Interviewer: The target is tRNA pseudouridine synthase A from Bacillota: MQNYKMMIAYDGRKYIGYNKSKDNAEKSIEGKLELILSKLYEKDIEVIGAVNTDAGVHAKGQIVNFIAPDSRLSEKEIFEYFEKYLTDDIIVLSVETVDERFHSRYLMKSATYEYRLWKKDAPNRPLFERHYVNLMNQTINVAKSREAAKYILGEHDFLAFTTNKKAKKSIKNILSLDVKETTNEIIITMTANGFLLNMERLIVGTLIQVGLGQLPMSTIEKAFKSRDMNDVGHKASADALCLLSVQY

The starting nanobody, numbered sequentially along its chain, is: QVQLVESGGGLVQAGGSLRLSCAASGRISSKRLIGWFRQAPGKERDIVAAISWSDGSTYYADSVKGRFTISRDNAKNTVYLQMNSLKPEDTAVYYCNAGPYLLGELIPLASWGQGTQVTVSS

This is the structural model for those sequences.
């Protein structure tokens, strides 16, 4: 038995998300990886991912692990097998042998996401970026969005920021939340010890709507008290959200 | 997995030229780009230039456009970076990486070589 850790990147546009469903395994990132590994080892291989990204969400640094039945194949042989048989939209960036007890999900300390907004007044149209940015049709007050981020930062009950109304472990810690402006983009970068279902996109949607003047900044403190999703912004689109990295 | 070895760095005066080489020790997939990256002390590693292995299309960072030229020699399995009109701010360790194009950019593989030092004196 051998435990392998992989860093992967993927374009999520054609996938139902990271997590497989019973009926649509090949339409998920997890299912694609498991299919390829199960052919390689001629046994059912389960792949564990650190973070379950939503349908359409991308990754540059997702971490997964799997237990192989033996150590016959080297890290290089596993890497080259994936390079040969994966579609162009899922890429293995590294393969590393790790301790038997390593678990990509349970040992995770934090994860970092990036959300990209293309500014209405940007001097350039998105070309290479066009599928991976949220193209704004209104001007965002970045200072207001950045101030709103200060209310979200830290440890809170995030039940208002999830579509899973029955979540039981809703206390999360936002370790950093940055709103940066460039010539063409507003880039939101968020690191937390964990995320509830759709939490990333609801936080981003709230920051956007505060910056647009569509929600008062006070809605954030209200949402933490009420635990009610009706007090937060709309879920931001998936195609501008990317998992950058996972920390252990 | 293809191993890439950087060479051709050195000390040069401002306004001078250097040519870096990135030699591959195996087959490079036609779907890959080979990119030059640089890392100055205390800074993150930044892309400088990239070339598509299949069709030779090139990409340059704004800071090097017009001064640097990336090229390939498929027969020698090698990519070159011709660096002209060098400035002190070009001082860095230069690395190459052969990664896929994904999400509108070159996504570098996690494994990096030792790099080659370029030092531009004023």
């Amino acid at each position: 038995m051998q435990n392998y850790k992989m860093m992967i990147a993927y374009d999520g546009r054609k996938y139902i998300g990271y997590n497989k469903s019973k009926d649509n395994a090949e339409k998920s990132i997890e299912g694609k990886l498991e299919l390829i590994l199960s052919k390689l080892y001629e046994k059912d291989i389960e792949v564990i991912g650190a973070v379950n990204t939503d349908a359409g969400v991308h990754a540059k640094g997702q971490i997964v692990n799997f237990i192989a039945p033996d150590s016959r194949l080297s890290e290089k042989e596993i890497f080259e097998y994936f390079e040969k048989y994966l579609t162009d939209d899922i890429i293995v960036l590294s393969v590393e042998t790790v301790d038997e007890r390593f678990h990509s999900r349970y040992l995770m300390k934090s994860a970092t996401y990036e959300y990209r907004l293309w500014k209405k007044d940007a001097p350039n149209r998105p070309l290479f970026e066009r599928h991976y940015v949220n193209l704004m049709n209104q001007t965002i007050n970045v200072a207001k969005s950045r101030e709103a981020a200060k209310y979200i930062l830290g440890e809170h009950d995030f039940l208002a920021f999830t579509t899973n109304k029955k979540a039981k472990k809703s206390i999360k810690n936002i370790l950093s939340l940055d709103v940066k402006e460039t010539t063409n983009e507003i880039i939101i970068t968020m690191t937390a010890n964990g995320f509830l279902l759709n939490m990333e996109r609801l936080i981003v949607g709230t920051l956007i709507q505060v910056g647009l003047g569509q929600l008062p900044m006070s809605t954030i403190e209200k949402a933490f008290k009420s635990r009610d999703m009706n007090d937060v912004g709309h879920k931001a689109s998936a195609d501008a959200l990317c998992l950058l990295s996972v920390q252990y | 997995q293809v191993q890439l070895v950087e060479s051709g760095g050195g000390l040069v005066q401002a306004g001078g030229s250097l040519r870096l080489s990135c030699a591959a020790s195996g087959r490079i997939s036609s779907k890959r780009l080979i990119g030059w990256f640089r890392q100055a002390p205390g800074k993150e590693r930044d892309i400088v230039a990239a070339i598509s292995w299949s069709d030779g299309s090139t990409y340059y960072a704004d800071s090097v456009k017009g001064r640097f030229t990336i090229s390939r020699d498929n027969a020698k399995n090698t990519v070159y970076l011709q660096m002209n009109s060098l400035k002190p701010e070009d001082t860095a360790v230069y690395y190459c990486n052969a990664g896929p194009y994904l999400l509108g950019e070159l996504i570098p593989l996690a494994s990096w070589g030792q790099g080659t030092q370029v030092t531009v004196s004023s």

Designer: All structures and outcomes here are computed, and none has been confirmed by experiment.

Interviewer: The first trial is L109M, in the binder's CDR3. What does it do?

Designer: Leu109 rests against the target's Phe79 and Leu93. The swap is predicted to be advantageous and becomes the running best. Methionine keeps the same partners, so its longer, more flexible chain probably just fits this hydrophobic patch better.

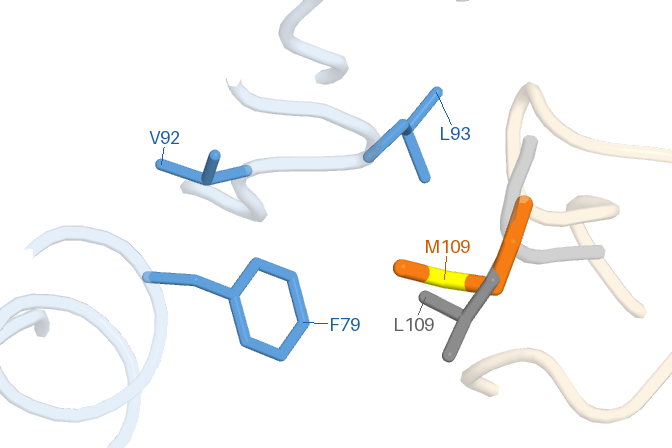
L109M beside target Phe79, Val92 and Leu93, with the old side chain gray, the new one orange and target residues blue. These views use one predicted model apiece and draw its polar contacts as dashes; the text follows the consensus of the predictions, so the two can differ.

Interviewer: What about G104D, in the same loop?

Designer: Gly104 only grazes the target's Phe128 and Tyr132. Aspartate is predicted to be severely damaging, leaving no reliable pose. There may be no room for a charged side chain beside those rings, or the loop may need glycine's backbone freedom.

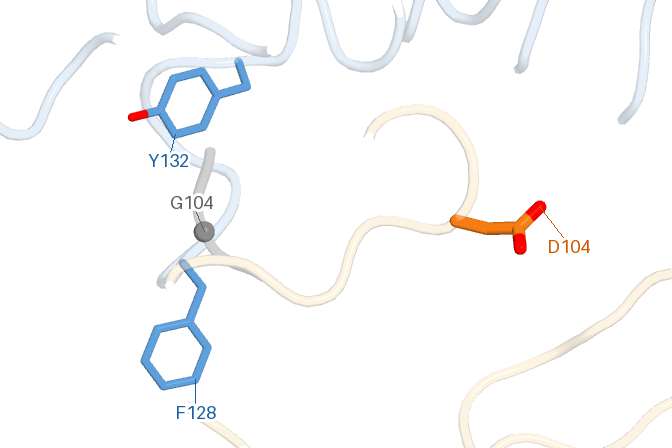
G104D, overlaid on the earlier design's pose, near target Phe128 and Tyr132.

Interviewer: How does M109V compare with the running best?

Designer: Met109 lies against target Phe79 and Leu93, and shortening it is predicted to be damaging. Valine loses Phe79 and only brushes Leu93, although the binder's Pro100 gains contact with Leu93. Valine seems too short to span the patch.

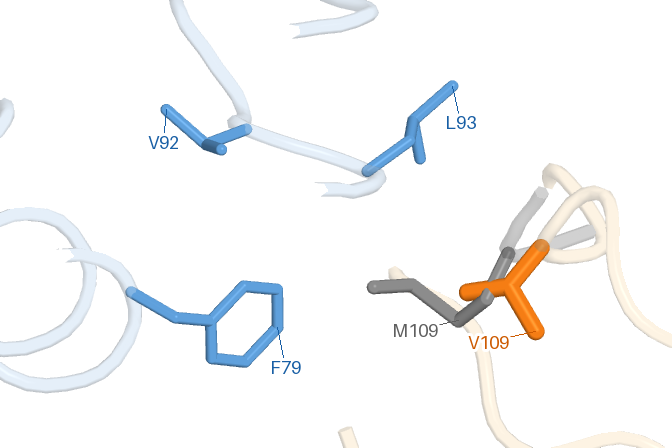
M109V with target Phe79, Val92 and Leu93.

Interviewer: And L102V?

Designer: Leu102, in CDR3, nestles against the target's Ala9, Tyr10 and Asp89. This swap is predicted to be severely damaging, and no dependable pose emerges. Valine is also hydrophobic, so the site probably depends on leucine's particular length and shape.

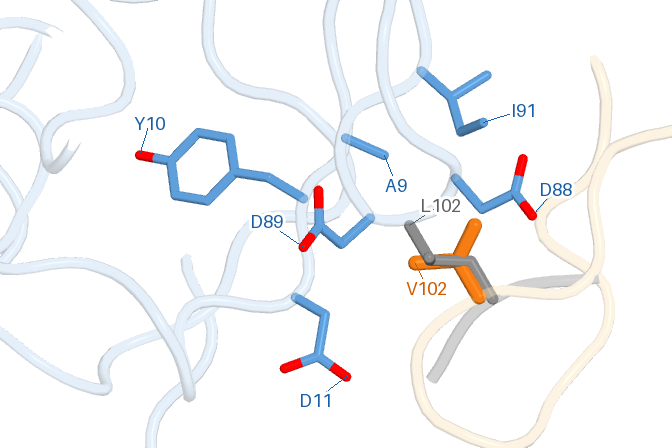
L102V among target Ala9, Tyr10, Asp89 and Ile91.

Interviewer: What happens with I107Q?

Designer: Ile107, further along CDR3, sits against target Lys60 and Leu93. Glutamine there is predicted to be highly damaging, with the binder's placement left uncertain. A polar amide is likely a poor cover for Leu93 and the hydrocarbon stem of Lys60.

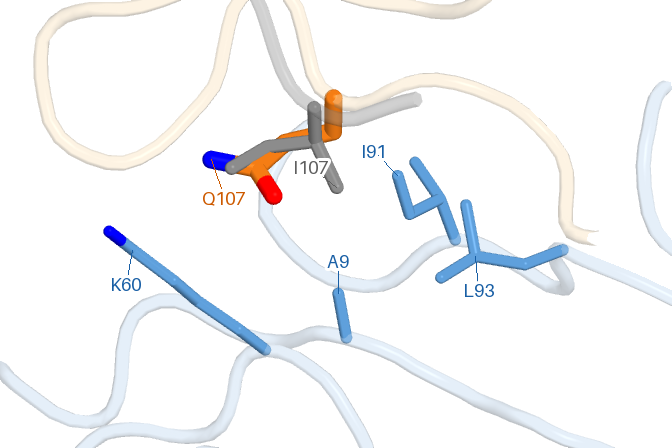
I107Q near target Lys60, Ile91 and Leu93.

Interviewer: Its neighbor is changed in P108A. How does that go?

Designer: Pro108 makes only glancing contact with target Leu93. The swap is predicted to be damaging. Alanine touches Leu93 just as lightly, and the binder's Lys31 gains a hydrogen bond to the backbone of target Glu83. These contacts don't explain the decline, but proline may help hold the loop's shape.

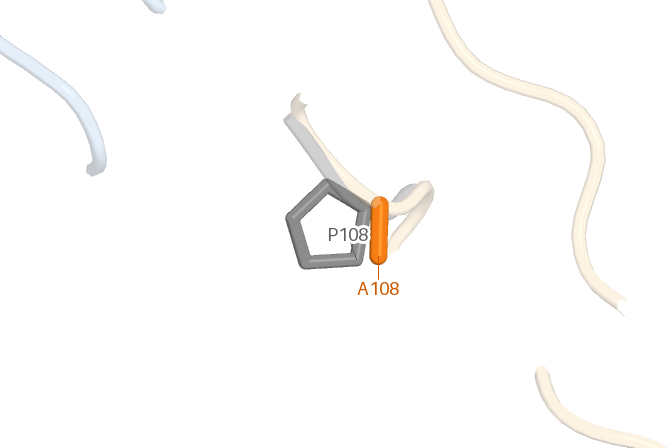
P108A, with no target residue near enough to be drawn.

Interviewer: Over in CDR1, what does R32K do?

Designer: Arg32 forms a salt bridge with Glu83, on a target helix. Lysine is predicted to be damaging, even though the bridge survives. Charge alone appears insufficient, perhaps because arginine's broad guanidinium group offers a carboxylate better hydrogen-bonding geometry.

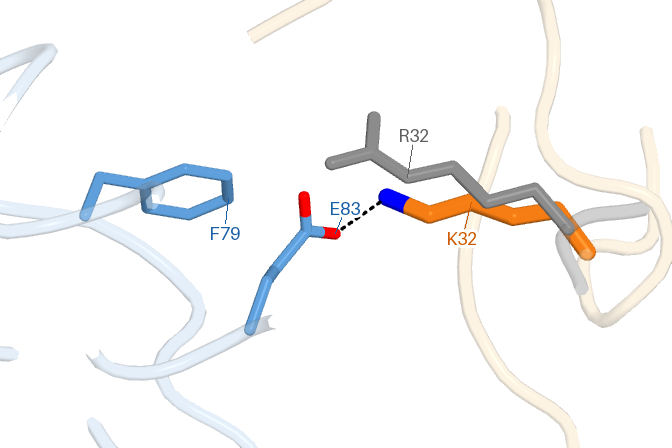
R32K beside target Phe79 and Glu83.

Interviewer: And R32V at that position?

Designer: It replaces the same arginine that pairs with target Glu83, and it too is predicted to be damaging. Valine makes no lasting target contact, and the binder's Lys31 loses its salt bridge to target Asp88. A short, neutral side chain presumably cannot reach or attract the glutamate.

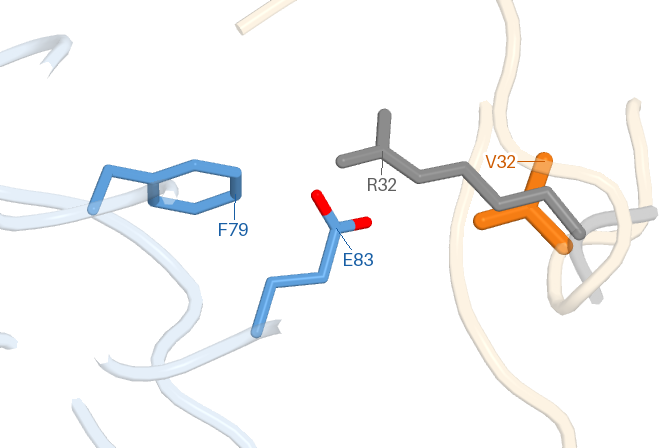
R32V beside target Phe79 and Glu83.

Interviewer: Back in CDR3, how does L102Y fare?

Designer: Leu102 fits against target Ala9, Tyr10 and Asp89. Putting tyrosine there is predicted to be severely damaging, and no trustworthy pose results. With the smaller valine also faring badly, this suggests a snug site that accepts neither a shorter chain nor a bulky ring.

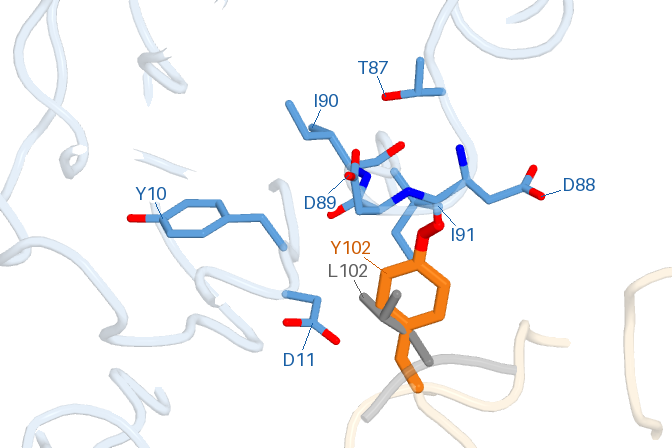
L102Y among target Tyr10, Asp11, Asp89 and Ile91.

Interviewer: What comes of A110P?

Designer: In the running best, Ala110 of CDR3 just skims the target's Met7, Leu93 and Ser94. Proline is predicted to be advantageous, so it is carried forward alongside Met109. Its ring settles against Met7 and Leu93, and the binder's Pro100 also comes to rest on Leu93. It probably adds nonpolar coverage of these strands while stiffening the loop.

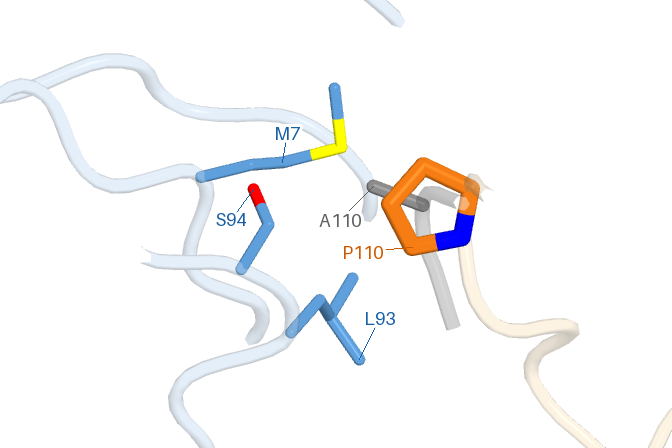
A110P with target Met7, Leu93 and Ser94.

Interviewer: How about E105Y?

Designer: Glu105, in CDR3, makes a salt bridge with target Lys60. The swap is predicted to be damaging. Tyrosine instead lies against target Arg116 and hydrogen-bonds to it. Those new contacts apparently don't repay the lost charge pair.

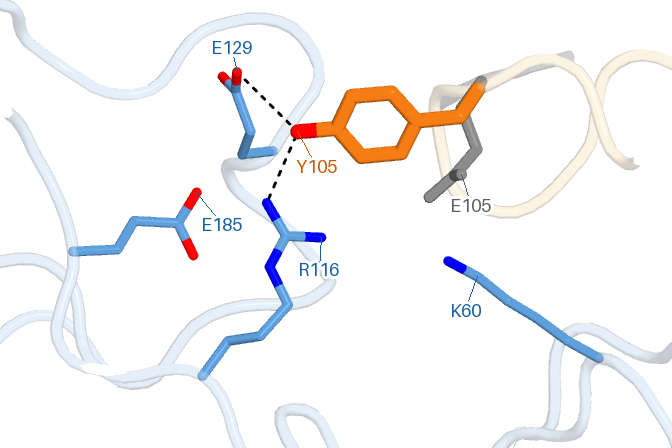
E105Y near target Lys60 and Arg116.

Interviewer: What is the effect of M109D?

Designer: Met109 covers target Phe79 and Leu93, and exchanging it for aspartate is predicted to be damaging. Aspartate keeps only faint contact with Leu93, while the binder's Lys31 picks up a hydrogen bond to target Glu83's backbone. Like valine, it probably lacks the reach, and its charge ill suits a greasy surface.

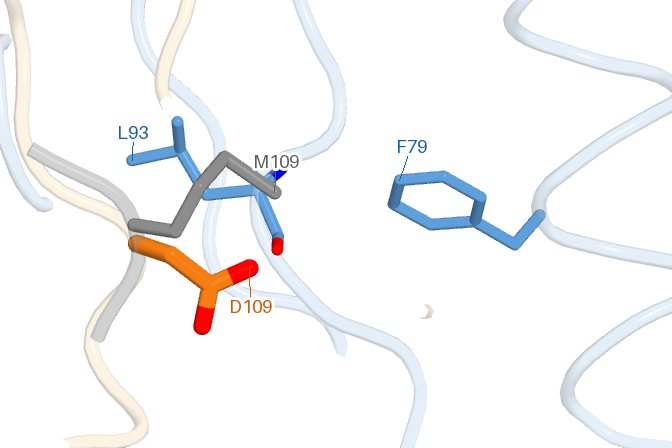
M109D with target Phe79 and Leu93.

Interviewer: And L103W?

Designer: Leu103, in CDR3, is tucked among the target's Asp11, His58, Lys60 and Tyr132. Tryptophan is predicted to be highly damaging, giving no convincing arrangement of the complex. Its double ring is likely too large for the space between those loops.

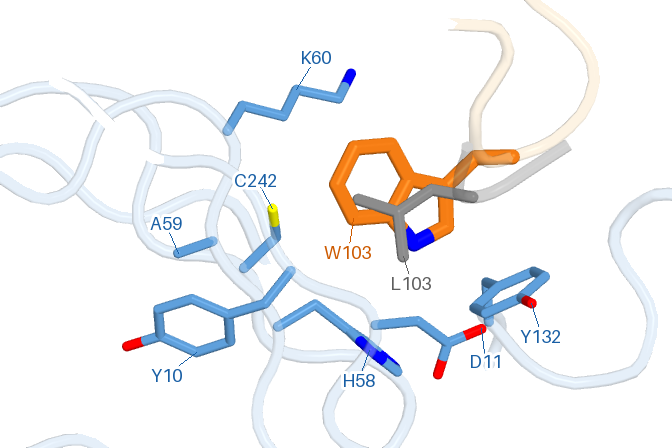
L103W among target Asp11, His58, Lys60 and Tyr132.

Interviewer: What does Y101W change?

Designer: Tyr101, also in CDR3, lightly touches target Ile91 and Phe128. The swap is predicted to be tolerated, with essentially no change, and the running best keeps tyrosine. Tryptophan leans more fully on Phe128 without evident benefit, so this may be a peripheral position with room for either ring.

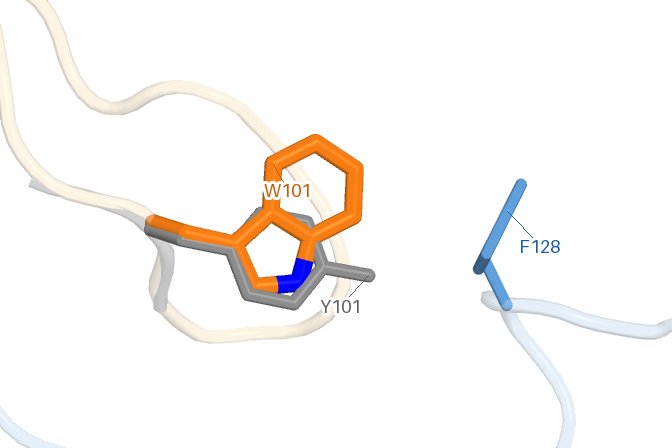
Y101W beside target Phe128.

Interviewer: How does L102P turn out?

Designer: Leu102 presses against target Ala9, Tyr10, Asp89 and Ile91. Proline is predicted to be severely damaging, and the complex has no reliable pose. As with valine and tyrosine, the likely cause is losing leucine's close fit, and proline may also distort the backbone.

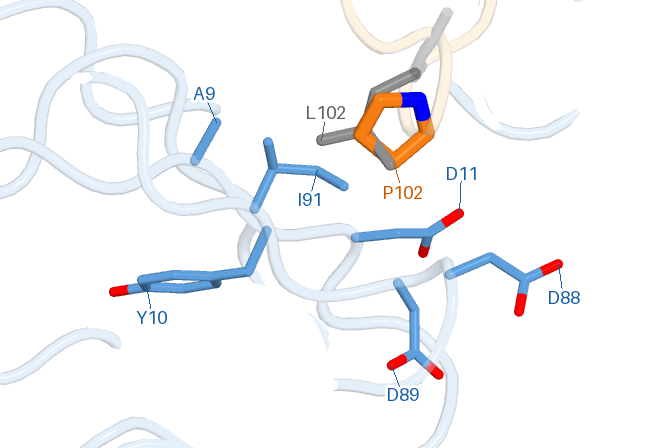
L102P among target Ala9, Tyr10, Asp89 and Ile91.

Interviewer: Which design is best overall?

Designer: The one carrying L109M and A110P. It is predicted to be far better than the start, with a confidently modelled interface. Its sequence is: QVQLVESGGGLVQAGGSLRLSCAASGRISSKRLIGWFRQAPGKERDIVAAISWSDGSTYYADSVKGRFTISRDNAKNTVYLQMNSLKPEDTAVYYCNAGPYLLGELIPMPSWGQGTQVTVSS

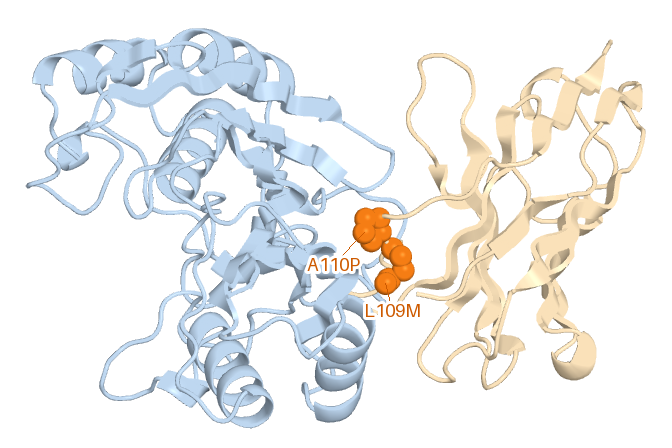
The whole final complex, with the target pale blue, the binder pale orange and the side chains that differ from the start as orange spheres.

Interviewer: So what does this target want from a binder?

Designer: The predictions favor a largely nonpolar CDR3 fitted closely to the target's strands and adjoining loops. The binder's Leu102 sits on target Ala9, Tyr10, Asp89 and Ile91, and its Leu103 among Asp11, His58, Lys60 and Tyr132. Around target Leu93, the binder's Pro100, Ile107, Met109 and Pro110 supply hydrophobic cover. Position 109 does best with a long, flexible chain that reaches target Phe79, and position 110 with a proline that meets target Met7.

They also favor keeping the charge pairs, binder Arg32 with target Glu83 and binder Glu105 with target Lys60, along with Gly104 and Pro108, which may shape the loop. Binder position 101 accepts tyrosine or tryptophan.

On the binder, they argue against bulky rings at 102 or 103, valine or proline at 102, aspartate at 104, a polar replacement at 107 and short side chains at 109. Even conservative swaps, such as lysine for Arg32, are predicted to weaken this interface.